Changing a minibinder against an Rrf2 family regulator

The target is an Rrf2 family transcriptional regulator from a Planctomycetota bacterium.

Target sequence: MTAPLCFTSWSFLGGAPLFQSPGRGRVLMKLTRASSYALHAVVFMAAQKQPNKPVASHNVAKARGIPERFLLKVLKPLVSARVLHSIKGPNGGYRLARSPAEISMLDIIEAVDGPIRGQAPLSQSDRDGHLDRKLDAICNQSAETLRKHLQKVRLSELIGKG

Starting binder sequence: SFYPFNQEVTPEGIRELARLLIRAIDAGNEDDIRRILTDLAFLLVEMAKKRRESGESDDFDYDAMANALFDAYDAGDYDEMKRLLRELAALQ

Modelled complex:
Amino acid sequence: MTAPLCFTSWSFLGGAPLFQSPGRGRVLMKLTRASSYALHAVVFMAAQKQPNKPVASHNVAKARGIPERFLLKVLKPLVSARVLHSIKGPNGGYRLARSPAEISMLDIIEAVDGPIRGQAPLSQSDRDGHLDRKLDAICNQSAETLRKHLQKVRLSELIGKG
Amino acid sequence: SFYPFNQEVTPEGIRELARLLIRAIDAGNEDDIRRILTDLAFLLVEMAKKRRESGESDDFDYDAMANALFDAYDAGDYDEMKRLLRELAALQ
């Protein structure tokens, strides 16, 4: 069983104290930091004046204000998922593997975080297995709705001042 | 699947992710280990930046911890990872 990634949020203790910042409602779903950095990196590359020219990873790291070592941990999965191409050599770096209209927000998120899945945050008590399975199915249906929405969001929509 | 939250850049957020990563290691879930570790490392780097920008003095080197966790992970040394994570979980 994967760690309950989104799952602690709805019963985030019933009175979810860690997320009750002043002036904010509860945050039920949000991107991981890895996905956020991956999205920003890809948008940065897509917004370059010369989009076919590779962008060196140290330039992306500088623009995002993070150490290159940690940026590479998200760029590598993006290459494996064919969101980016890695170009070797002194003028190398990374560039989009597909046009911005062909890359979805879902492609980027799932490259880094794996497939979005729903899962009920289940206790280890002696609960009815039937209820646990029903809650799990509902969470998976909700996750699939989210996946369909994110798949419709194109990278081309994220470029610019939107 | 989404991780529970981008925790605010606070000691509480660091402690929570550290405990979550310990549980992922104990469960042997390699995908969760990698994802939680990556998110925790980014949080540590952001904390280091926040402390420098605020001018707060801090004896704890968050950047060094992020590097040490990844060094242990790359070496497959989960015992060392858990030792480091317990230090983070005890952070005030």

All structures and effects on binding here are computed, not measured, and reflect how a structure prediction model judges the interface.

Q: The first round makes F70L in the binder's third helix. What happens?

A: Predicted binding is about the same, so the starting design remains the running best. Leucine keeps the phenylalanine's contacts with target F70 and K73 and adds R69, suggesting that an aromatic ring is dispensable here.

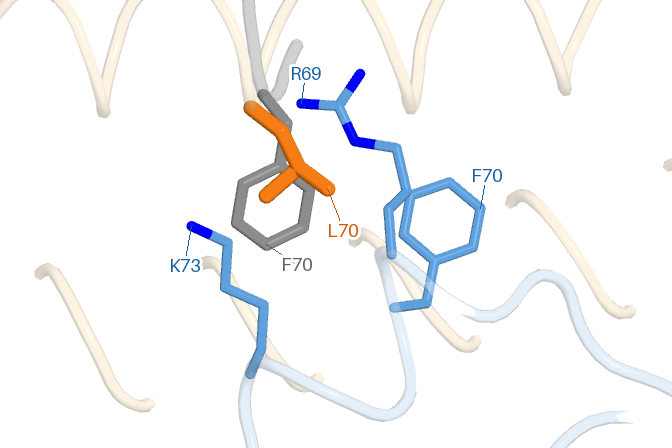
Binder F70L beside target R69, F70 and K73, with the old side chain gray, the new one orange and target residues blue. Dashes in these pictures mark polar contacts in a single prediction; the discussion ignores those that don't recur across predictions.

Q: What does P4I do in the binder's N-terminal loop?

A: It makes no clear predicted difference and is dropped. Proline and isoleucine both only graze target C6 and K30.

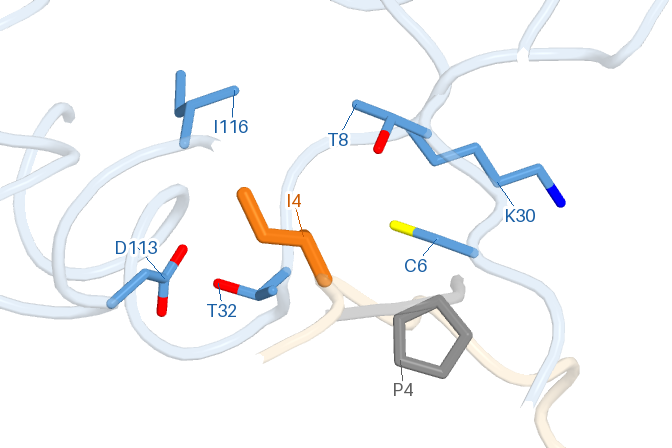
P4I near target C6 and K30, with the old binder laid onto the new pose.

Q: How do F42L and V45I fare together in the binder's second helix?

A: They bring a large predicted gain and form the new running best. Binder L42 still lies against target R33, A34 and Y37 but gives up I66, F70 and V74. Binder I45 keeps the valine's contacts with target P67 and F70 and picks up I66. Shrinking one hydrophobic side chain while enlarging its neighbour may seat the helix better, though neither change can be credited alone.

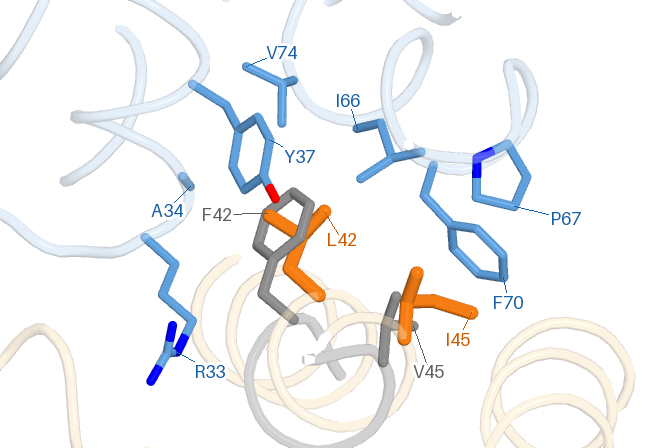
F42L and V45I among target R33, A34, Y37, I66, P67 and F70.

Q: What about T38I, in the same helix?

A: Predicted binding holds level, and the change is not kept. Threonine only brushes target A34, K73 and V74, while isoleucine rests against K73 to no evident benefit.

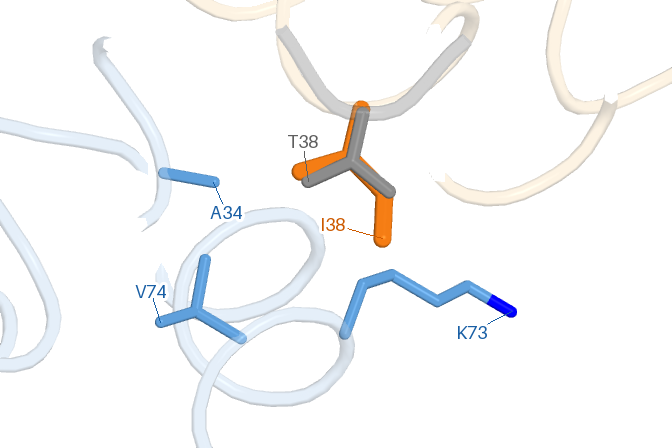
T38I beside target A34, K73 and V74.

Q: What follows from pairing P4Q in the loop with E46A in the second helix?

A: Predicted binding is much weaker, and the binder cannot be placed reliably. Binder E46 forms a salt bridge with target R33 and a hydrogen bond to Y37, both impossible for alanine. Since binder P4 hardly meets the target and tolerates isoleucine, E46A is the likelier cause, but it is not tested alone.

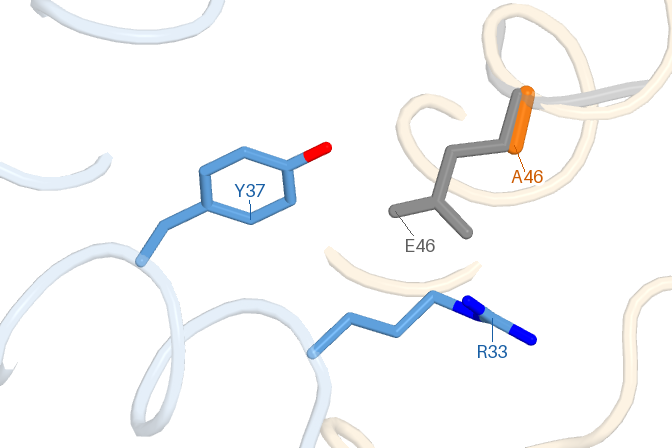
E46A near target R33 and Y37, with the variant laid onto the earlier pose.

Q: A66S adds a hydroxyl in the third helix. Does it matter?

A: Yes, it gives a predicted loss. Both alanine and serine touch target F70, but a polar group probably suits that nonpolar ring less well.

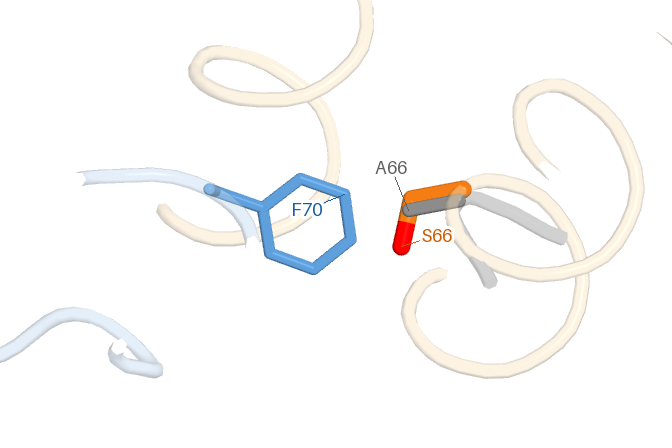
A66S beside target F70.

Q: This round combines L42I and D74N, in the second and third helices. What results?

A: The predicted loss is large, with no dependable pose. In the running best, L42 sits against target R33, A34 and Y37, and binder D74 forms salt bridges with target R69 and K73. The altered branching, the missing charge or both could be responsible.

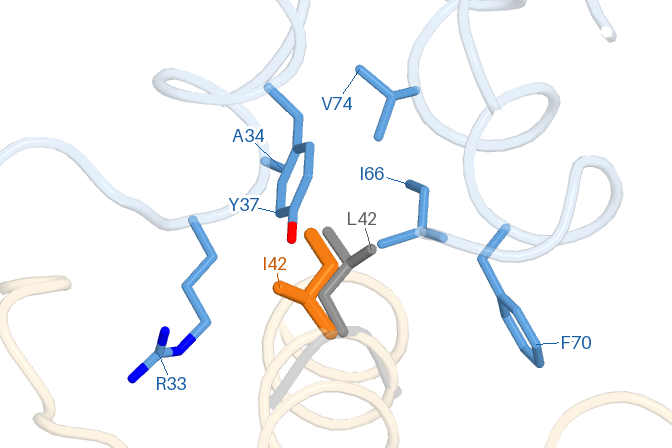
L42I near target R33, A34 and Y37, with the variant laid onto the earlier pose.

Q: And L42V by itself?

A: Predicted binding is far weaker, and the binder's placement is uncertain. Valine is shorter than leucine and, like isoleucine, branches next to the backbone. The surface formed by target R33, A34 and Y37 seems to prefer bulk farther out.

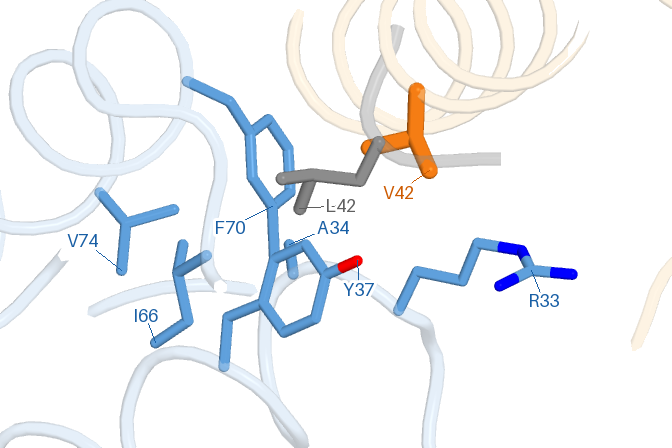
L42V beside target R33, A34 and Y37.

Q: How does D39H, in the second helix, compare with the running best?

A: It brings a large predicted loss. Aspartate hydrogen bonds to the backbone of target R33 and A34, whereas histidine touches T32 and bonds to D113. The salt bridge from binder E46 to target R33 also disappears. The ring may be too bulky to fit against that backbone.

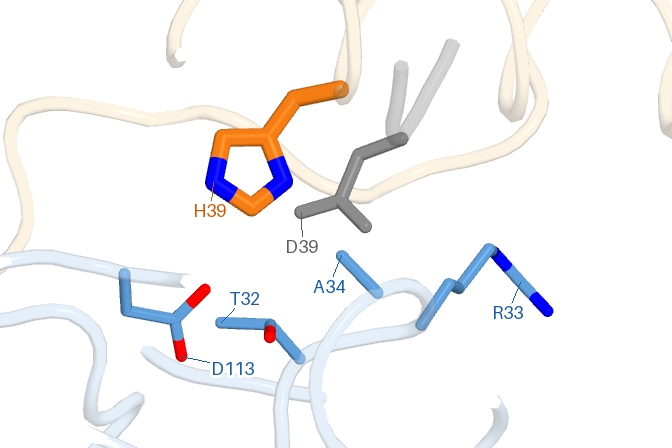
D39H beside target T32, R33, A34 and D113.

Q: What if the change there is D39N?

A: Predicted binding is stronger, and D39N joins the running best. Asparagine, nearly the same shape as aspartate, preserves the backbone bonds to target R33 and A34. It also removes a negative charge close to target D113, which probably relieves repulsion.

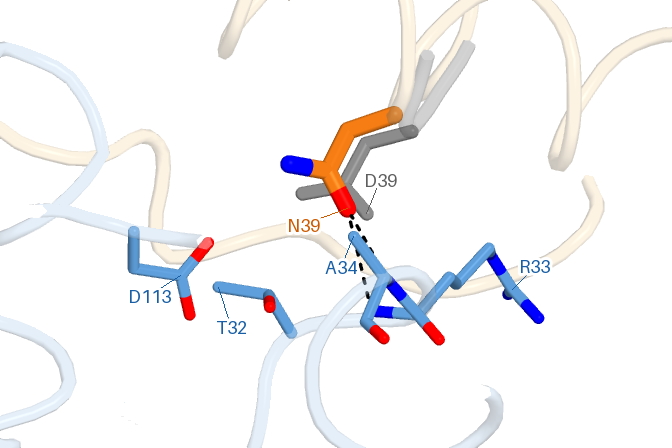
D39N beside target T32, R33, A34 and D113.

Q: Back in the N-terminal loop, what does N6A do?

A: It yields a predicted gain and is carried forward. In the preceding design the asparagine has no stable partner, while alanine nestles against target K30 and T32. Binder F2 also gains target M29, and binder Y3 gains target I109 and D113, so the smaller side chain may let the whole loop settle closer.

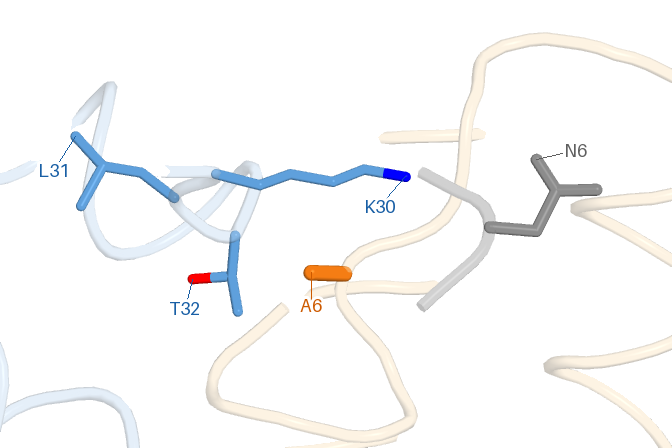
N6A near target K30, L31 and T32, with the old binder laid onto the new pose.

Q: Y3H exchanges one ring for another in that loop. What is the effect?

A: Predicted binding weakens. Tyrosine lies against target T32, I109, D113 and I116 and hydrogen bonds to the backbone of G114. Histidine holds no lasting contact, perhaps because it is too short and polar to span that patch.

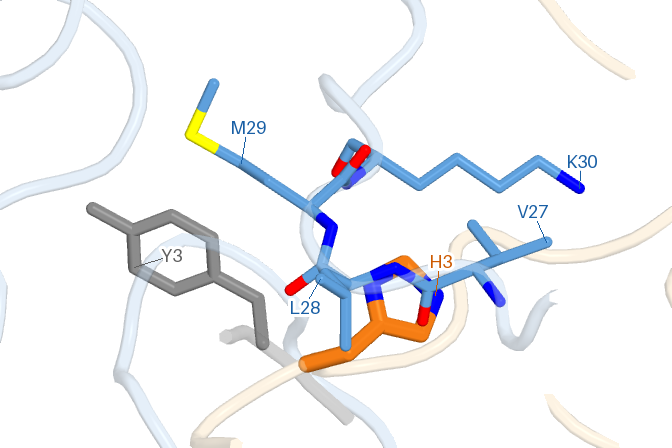
Y3H near target V27, L28, M29 and K30, with the old binder laid onto the new pose.

Q: How does the loop respond to Y3L with Q7E?

A: The pair gives a predicted loss. Leucine leaves the tyrosine's patch and merely skims target S9 and F12. Binder E7 touches target K30, where glutamine only grazed R33. Losing tyrosine would explain both this round and the previous one, although Q7E may contribute.

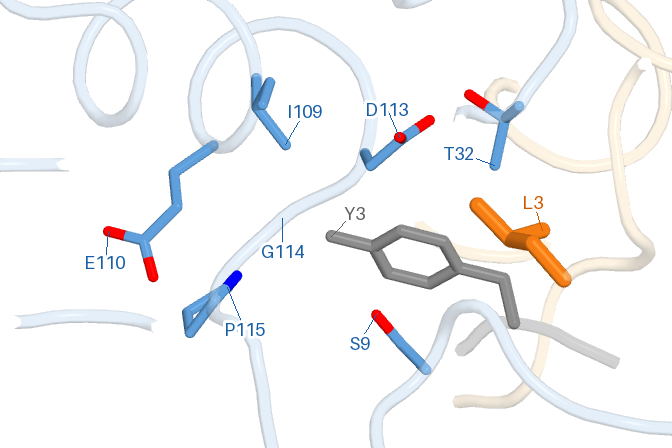
Y3L with target S9, T32, I109, D113 and G114.

Q: R34E reverses a charge in the second helix. How does it fare?

A: Predicted binding is much weaker. Arginine makes only glancing contact with target P77 and V112, and glutamate gains a salt bridge to K76, so the local contacts do not explain the result. Farther away, binder F2 loses target M29, and binder Y3 loses target T32 and I109.

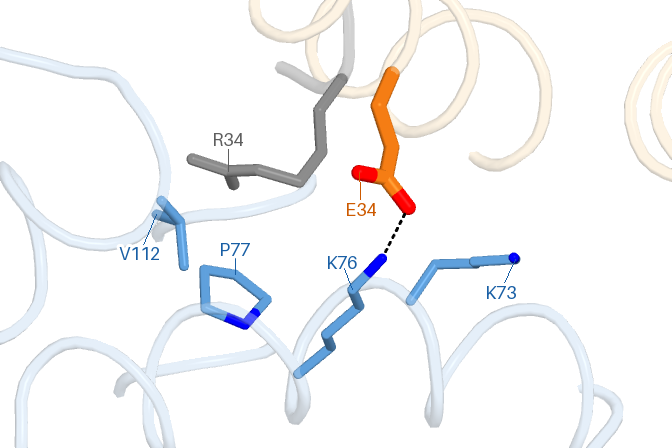
R34E beside target K76, P77 and V112.

Q: What comes of A41L in the second helix with D74Y in the third?

A: A large predicted loss follows. Leucine touches target F70 as alanine does, but tyrosine gives up the salt bridges to target R69 and K73 and finds no steady replacement. Both rounds that remove binder D74 fare badly, suggesting that its charge matters, yet each includes another change. Crowding by leucine remains possible here.

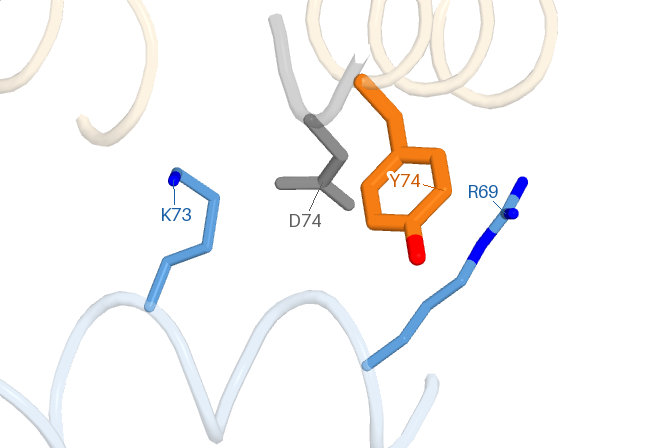
D74Y beside target R69 and K73.

Q: What does N39E do in the second helix?

A: Predicted binding is weaker. Glutamate keeps the backbone bonds to target R33 and A34 but loses the asparagine's hydrogen bonds to T32 and D113. As with aspartate, a negative charge near target D113 is a plausible cost.

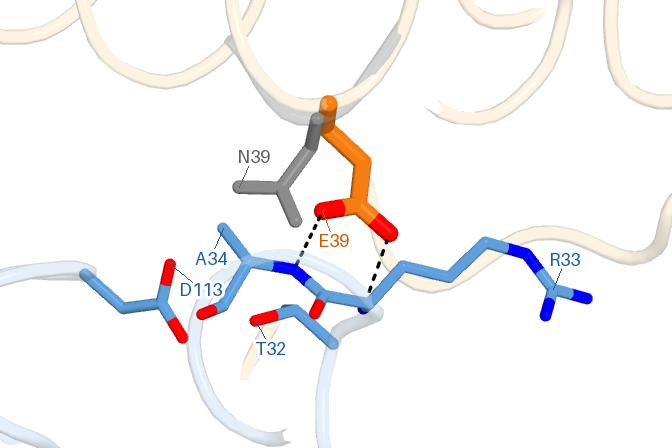
N39E beside target T32, R33, A34 and D113.

Q: How about F2D, near the binder's N-terminus?

A: The predicted loss is large. Phenylalanine lies against target M29, I116 and L146, a hydrophobic group that presumably offers little to a charged side chain. Aspartate makes no stable contact, and neighbouring binder Y3 loses target T32, I109 and D113.

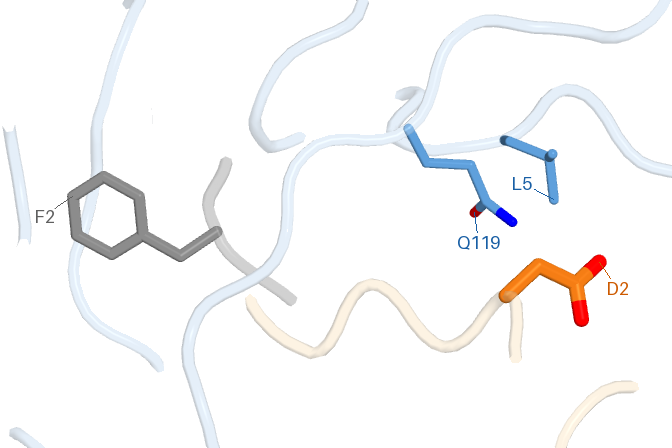
F2D with target L5 and Q119, the old binder laid onto the new pose.

Q: What happens with A66Q in the third helix?

A: Predicted binding is far weaker, and no trustworthy pose emerges. Alanine sits against target F70. Together with A66S, this suggests a snug, nonpolar site that accepts a small polar group poorly and a long one still less.

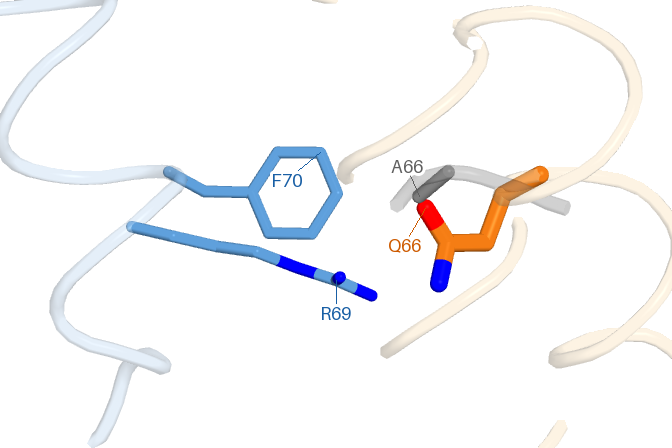
A66Q beside target R69 and F70.

The best design overall carries F42L, V45I, D39N and N6A. Its predicted binding is much stronger than that of the starting design, and its interface is modelled with confidence.

Final binder sequence: SFYPFAQEVTPEGIRELARLLIRAIDAGNEDDIRRILTNLALLLIEMAKKRRESGESDDFDYDAMANALFDAYDAGDYDEMKRLLRELAALQ

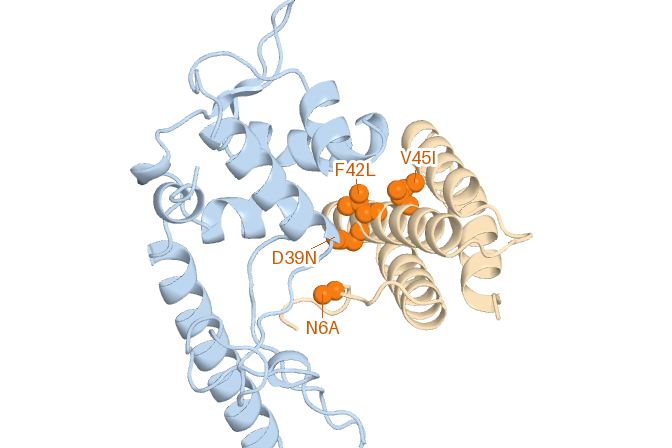
The final complex, with the target pale blue, the binder pale orange and side chains that differ from the start as orange spheres.

In the binder's second helix, the predictions favor leucine at 42 against target R33, A34 and Y37, paired with isoleucine at 45 against target F70. Binder position 39 does best with a compact, neutral amide that bonds to the target backbone near D113. Binder E46 and D74 appear worth keeping as partners for target R33, R69 and K73, though that evidence comes from paired changes.

In the binder's loop, they favor phenylalanine at 2 for target M29, I116 and L146, tyrosine at 3 for the patch around target I109 and G114, and a small alanine at 6 beside target K30 and T32. Binder positions 4, 38 and 70 each tolerate the single hydrophobic change tried. The predictions argue against valine at 42, histidine or an acid at 39, aspartate at 2, glutamate at 34, and polar replacements for the alanine at 66.